Q: The target is prephenate dehydrogenase from Endozoicomonas, possibly a single domain of it: MTTKTKAQALQEKLNESLKEIYTLALRADEQIEQYKNDDQGKFSAIFQKDSGFNVHADHFLPYLIEVSEDVQALDDVNEDELTAKLQPILNKIQLMSQVLQQFHAIA

The starting minibinder is: SSNMSPAERERRRRQIRVLLRILRRLLRILRRFRRRAPGKRRTLDRQIRIVEEIIEFFEEELREA

Structure prediction before any mutation:
């Protein structure tokens, strides 16, 4: 094990953040299944505007999986490119957190 | 991790400031969420602490750059 790089330290913290978001997202997806036939199309429209997400889904978990893959890809990023690669990841996390708050029911 | 030109250092500082703006907005969202969801306070406190640690990391980077 070599000395931990700054990129590795950030990746670990981002993974910790995603574990907390997973808890909130799982609860929200359970509620979405409970109200399944109301407005599934609105969910994907919210994430498509200025989100940067490639996935198109009606539940939170697929969006969380995409972010997790983005964080994993930081293994291959040199530190000179780290800040540029982090910007879209943090925007995605911010958007997920905002939508989860609006769902309210994950409380 | 290599020698950076003055222009490269300034670009990195601008990028860090963008990241800090995003992180601070995220922190505000999480704090509002915590107030509105008392049943999830423990989870949101852990998330807030993680975001605060990331903010501190980039604030230190900005001081060194």
């Amino acid at each position: 094990m070599t000395t931990k790089t700054k990129a590795q330290a950030l990746q670990e913290k981002l993974n910790e953040s995603l574990k907390e978001i997973y808890t909130l997202a799982l609860r929200a997806d359970e509620q979405i299944e409970q109200y399944k036939n109301d407005d599934q199309g609105k969910f994907s429209a919210i994430f498509q505007k200025d989100s940067g997400f490639n996935v198109h889904a009606d539940h939170f978990l697929p969006y969380l999986i995409e972010v997790s893959e983005d964080v994993q890809a930081l293994d291959d990023v040199n530190e000179d490119e780290l800040t540029a690669k982090l910007q879209p990841i943090l925007n995605k996390i911010q958007l997920m957190s905002q939508v989860l708050q609006q769902f309210h029911a994950i409380a | 991790s290599s020698n950076m030109s003055p222009a490269e250092r300034e670009r990195r500082r601008r990028q860090i400031r963008v990241l800090l703006r995003i992180l601070r907005r995220l922190l505000r969202i999480l704090r509002r969420f915590r107030r509105r969801a008392p049943g999830k306070r423990r989870t949101l406190d852990r998330q807030i602490r993680i975001v605060e640690e990331i903010i501190e990391f980039f604030e230190e980077e900005l001081r060194e750059a």

A: Every structure and effect here is computed, not measured, and comes from comparing predicted interfaces.

Q: The first swap is L19→A, in the binder's first helix. The leucine lies against target T83, L86, Q87 and L90. What happens?

A: Predicted affinity decreases sharply, and the binder has no reliable placement. Alanine is probably too small to cover this largely nonpolar patch.

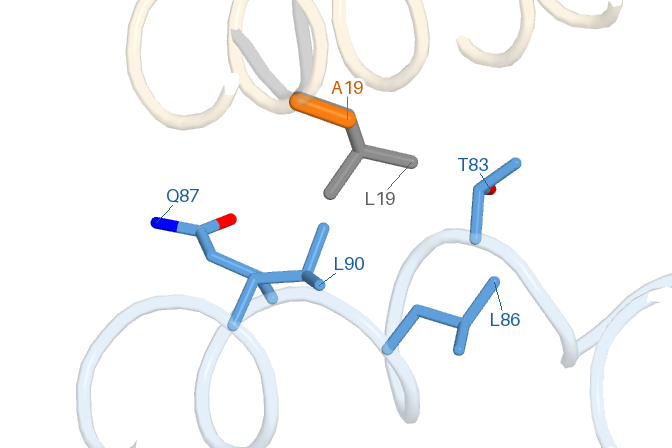
L19→A overlaid on the earlier pose near T83, L86, Q87 and L90, with the old side chain gray, the new one orange and target residues blue. In every panel, a dashed line is a polar contact in that particular model; the discussion ignores those that don't recur across predictions.

Q: In the second helix, E53 forms a salt bridge with target K13. What about E53→D?

A: Predicted affinity is about the same. The pose shifts, but the shorter acid keeps the bridge. The starting design remains the incumbent, the best so far.

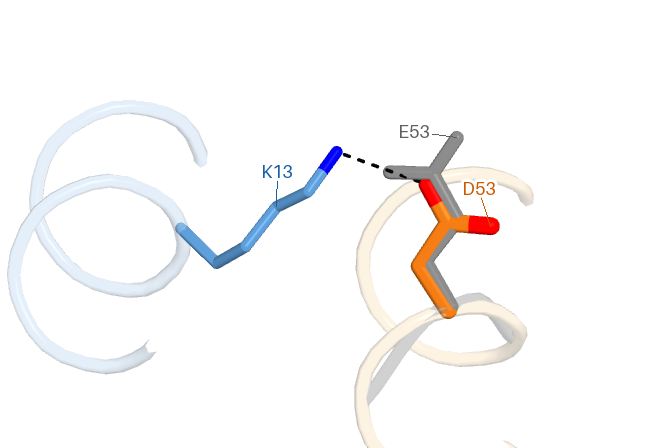
E53→D beside target K13.

Q: Next is Q15→G + F58→L. Q15 hydrogen-bonds to target T83, and F58 rests on target L10 and L86.

A: The pair is predicted to impair binding severely, leaving the complex uncertain. Glycine may weaken the helix, and leucine offers less surface than phenylalanine, but their effects can't be separated.

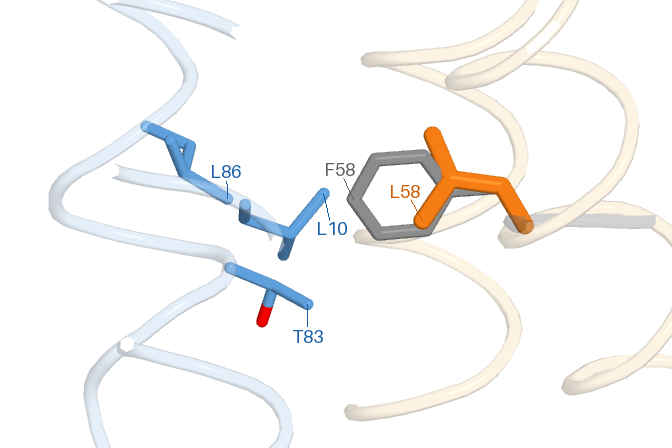
F58→L overlaid on the earlier pose near target L10, T83 and L86.

Q: And I29→Y + F57→Y? I29 contacts target S97 and Q98, while F57 meets target K6 and L10.

A: Predicted affinity decreases greatly, with no dependable binding mode. Extra bulk at 29 or a hydroxyl at 57 could be responsible.

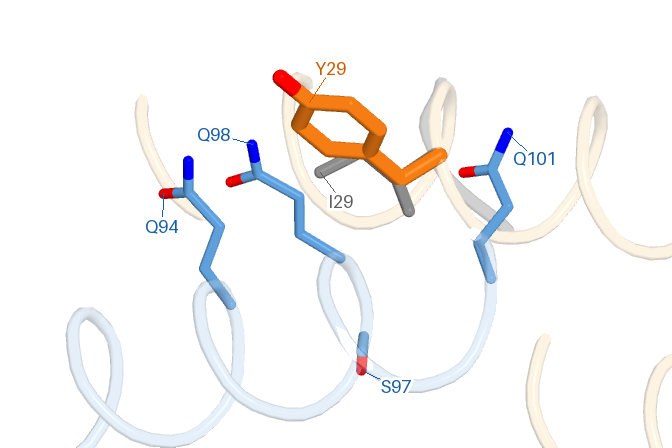
I29→Y with target Q94, S97, Q98 and Q101.

Q: I54 sits against target K13. How does I54→L fare?

A: It is predicted to impair binding heavily, and no convincing complex forms. The two residues are isomers, so isoleucine's branching may matter, though the contacts don't explain so large an effect.

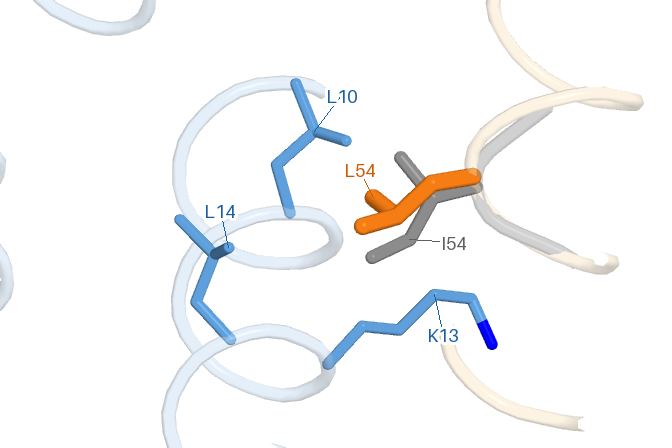
I54→L overlaid on the earlier pose near target L10, K13 and L14.

Q: Back at the salt bridge with target K13, what does E53→L do?

A: There is a large decrease in predicted affinity, and the binder's position becomes unclear. Unlike aspartate, leucine cannot pair with the lysine's charge, which is probably part of the cost.

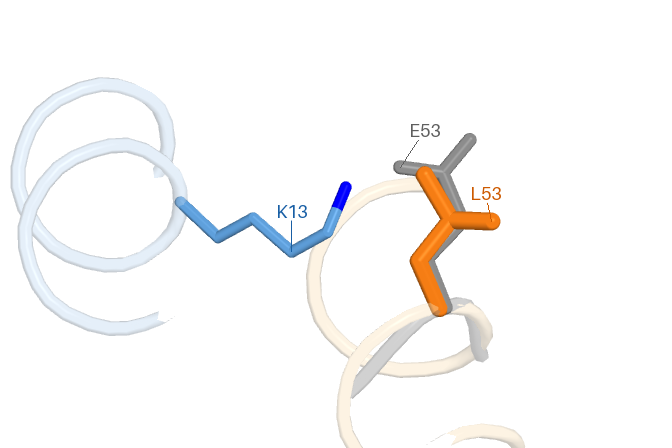
E53→L overlaid on the earlier pose beside target K13.

Q: Now take R12→E + R25→N, both in the first helix. R12 only grazes target E79, and R25 leans on target Q94.

A: Together they are predicted to improve binding greatly, and this variant becomes the incumbent. E12 touches and hydrogen-bonds to target T83, N25 adds a hydrogen bond to Q94, and binder Q15 now reaches target A84. Better polar pairing may explain the gain, but neither swap can claim it alone.

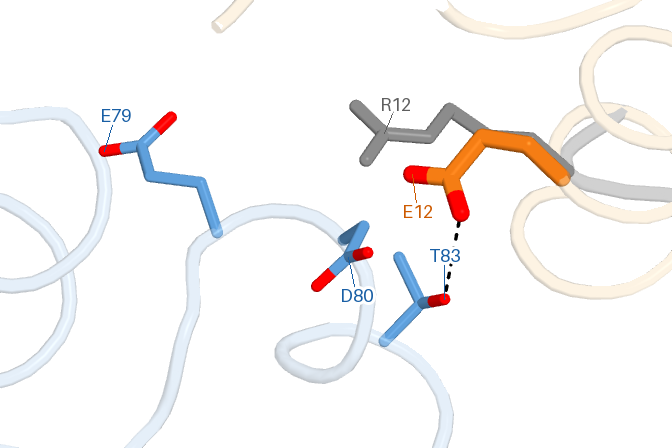
R12→E with target E79, D80 and T83.

Q: E61, late in the second helix, lies against target K6 and forms a salt bridge with it. What follows from E61→D?

A: Predicted affinity hardly moves, so the incumbent stays. Aspartate keeps the bridge without the snug contact, suggesting that charge matters more than length. The binder also loses E12's hydrogen bond to target T83 and I22's contact with target Q94, apparently at little cost.

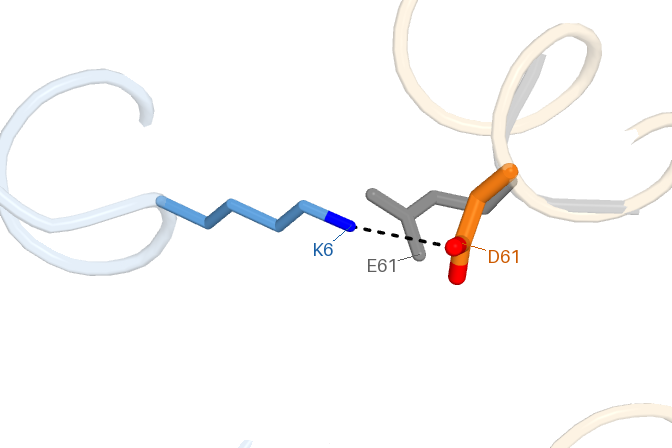
E61→D beside target K6.

Q: What about T43→A + Q47→S? T43 touches target E20 and L24; Q47 touches target E20 and hydrogen-bonds to target S17.

A: This round is predicted to impair binding badly, with no trustworthy docking. Shortening both side chains plausibly leaves gaps along the second helix, though either could dominate.

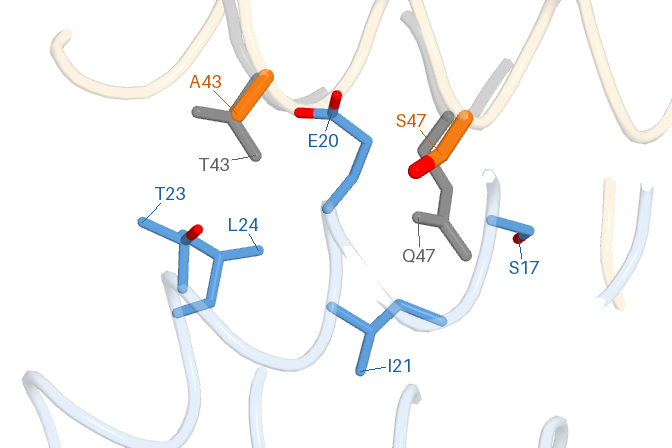
T43→A + Q47→S with target S17, E20, T23 and L24.

Q: The incumbent's E12 hydrogen-bonds to target T83. How does E12→I compare?

A: Predicted affinity decreases steeply, and the arrangement is unresolved. Isoleucine's side chain cannot make that bond, but the bond also vanished with E61→D, so the contacts are an incomplete explanation.

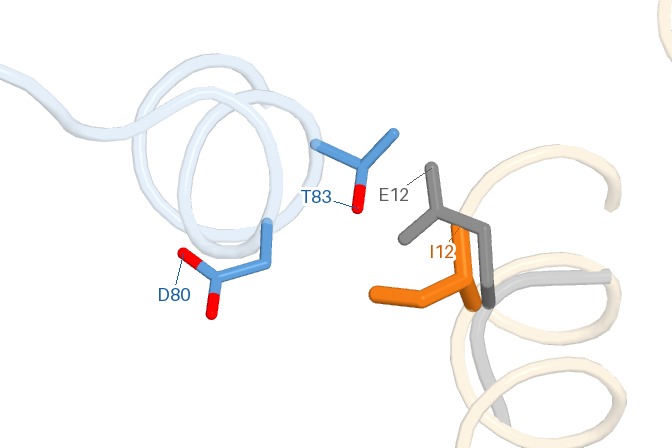
E12→I overlaid on the earlier pose near target D80 and T83.

Q: What does I54→A do, where the isoleucine meets target K13?

A: It is predicted to impair binding strongly, leaving no credible pose. Taken with the leucine result, this suggests that the site needs isoleucine's shape as well as its bulk.

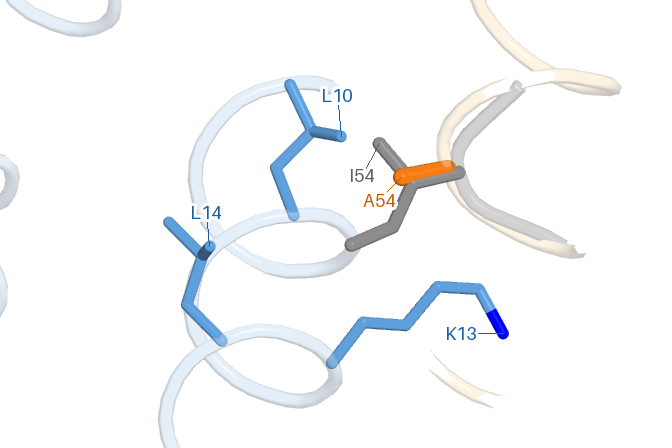
I54→A overlaid on the earlier pose near target L10, K13 and L14.

Q: And E12→Y, replacing the glutamate bonded to target T83?

A: A large decrease in predicted affinity follows, and the binder finds no settled position. Glutamate and the original arginine both allow a complex, so this spot may prefer a flexible, charged side chain to a bulky, more hydrophobic one.

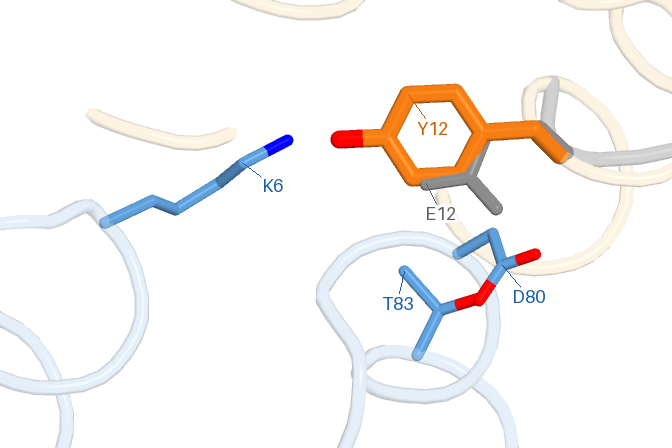
E12→Y overlaid on the earlier pose near target K6, D80 and T83.

Q: F58→I changes the ring that contacts target L10 and L86. What is the result?

A: Predicted affinity decreases drastically, and the placement is doubtful. Isoleucine is hydrophobic too, but probably lacks the reach and flat face to span both leucines.

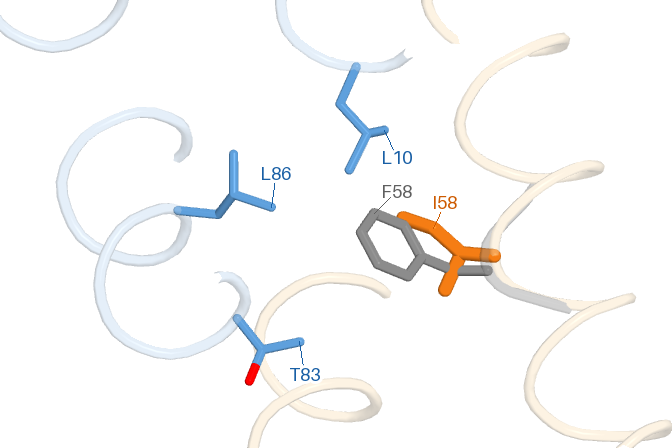
F58→I overlaid on the earlier pose near target L10, T83 and L86.

Q: Consider L19→K + F33→Y. L19 covers target T83, L86, Q87 and L90; F33, late in the first helix, covers target L24, L100, Q101 and H104.

A: The combination is predicted to impair binding severely, and no clear complex emerges. Each swap brings a polar group toward target leucines, a likely penalty whose split is unknown.

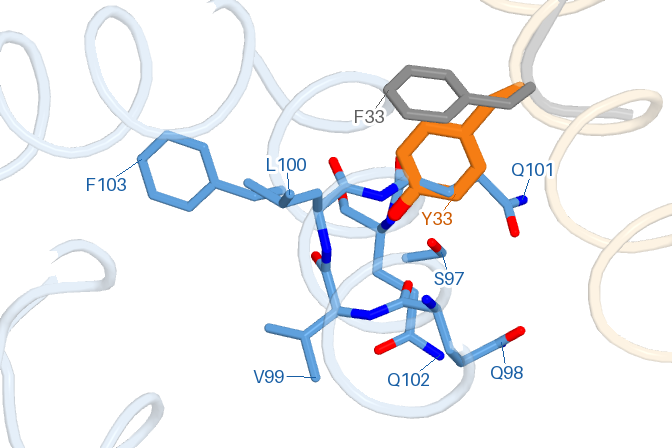
F33→Y overlaid on the earlier pose near target L100, Q101 and F103.

Q: How about E53→A, at the salt bridge with target K13?

A: Predicted affinity decreases clearly, though less than with leucine. Alanine scarcely reaches K13. Both uncharged replacements cost something while aspartate doesn't, which points to the negative charge; leucine's bulk may add a further penalty.

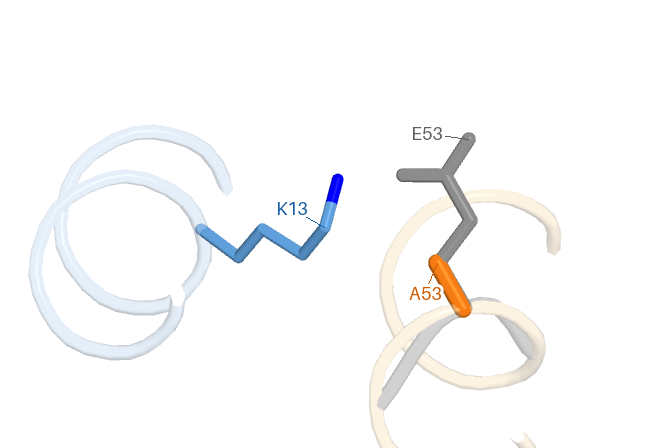
E53→A beside target K13.

Q: K40, in the loop between the binder's helices, touches target L24. What does K40→F do?

A: It is predicted to improve binding substantially and joins E12 and N25 in the new incumbent. The ring keeps L24 and adds contacts with target R27 and H104, both good partners for an aromatic face. It may also relieve repulsion, since the lysine sits near the positive R27 in the starting design.

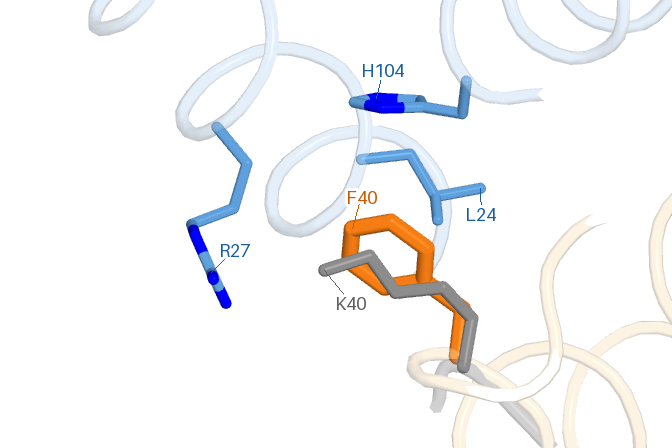
K40→F with target L24, R27 and H104.

Q: Q15 hydrogen-bonds to target T83 and touches target A84. What happens with Q15→N?

A: Predicted affinity is essentially unchanged, and the incumbent keeps Q15. The shorter amide holds the hydrogen bond but loses A84, so that contact seems dispensable.

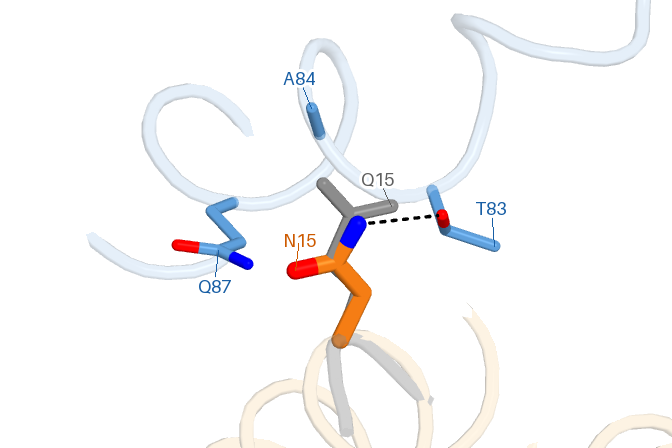
Q15→N with target T83, A84 and Q87.

Q: Then comes L19→Y + E61→T. L19 lies on target T83, L86, Q87 and L90, and E61 pairs with target K6.

A: Predicted affinity decreases by a wide margin. Y19 keeps those neighbors and hydrogen-bonds to the T83 backbone, but T61 has no lasting contact. Binder V18, I22 and L26 also lose target Q87, N91 and I93, respectively. The ring may wedge the first helix away, or the missing salt bridge may be to blame.

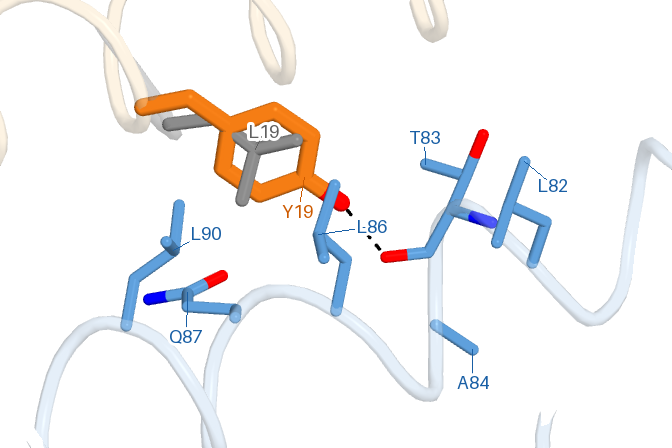
L19→Y with target T83, L86, Q87 and L90.

Q: R32, in the first helix, rests against target Q101. What about R32→E?

A: Predicted affinity stays roughly level, so the swap isn't kept. Glutamate still touches Q101, and this neutral partner seems indifferent to the sign of the charge.

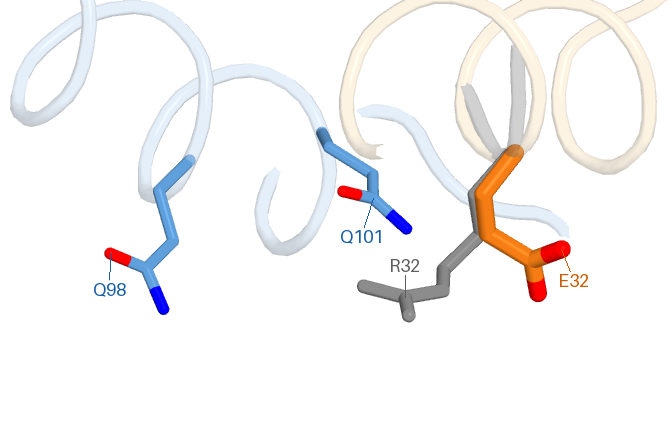
R32→E with target Q98 and Q101.

Q: Which design is best overall?

A: The one carrying R12→E + R25→N + K40→F. It has a confidently modelled interface and much higher predicted affinity than the start: SSNMSPAERERERRQIRVLLRILRNLLRILRRFRRRAPGFRRTLDRQIRIVEEIIEFFEEELREA

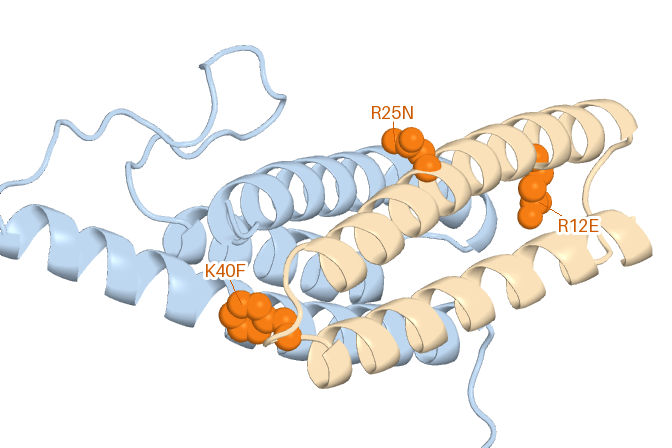
The final complex, with the target pale blue, the binder pale orange and side chains that differ from the start as orange spheres.

Q: What does this target want from a binder?

A: The predictions favor closely fitted hydrophobic side chains: L19 on the target patch around L86 and L90, F58 across target L10 and L86, I54 against target K13, and an aromatic ring at 40 among target L24, R27 and H104. They also favor an acid of either length at 53, facing target K13, and probably at 61, facing target K6.

Binder E12 and N25 are favored as a pair, near target T83 and Q94. Position 15 accepts either amide, and 32 either arginine or glutamate. Binder I29, F33, T43, Q47 and F57 also line the interface and seem worth keeping, though they change only in paired swaps.

The predictions argue against shrinking L19, reshaping I54 or F58, removing the charge at 53, and placing bulky hydrophobic residues at 12.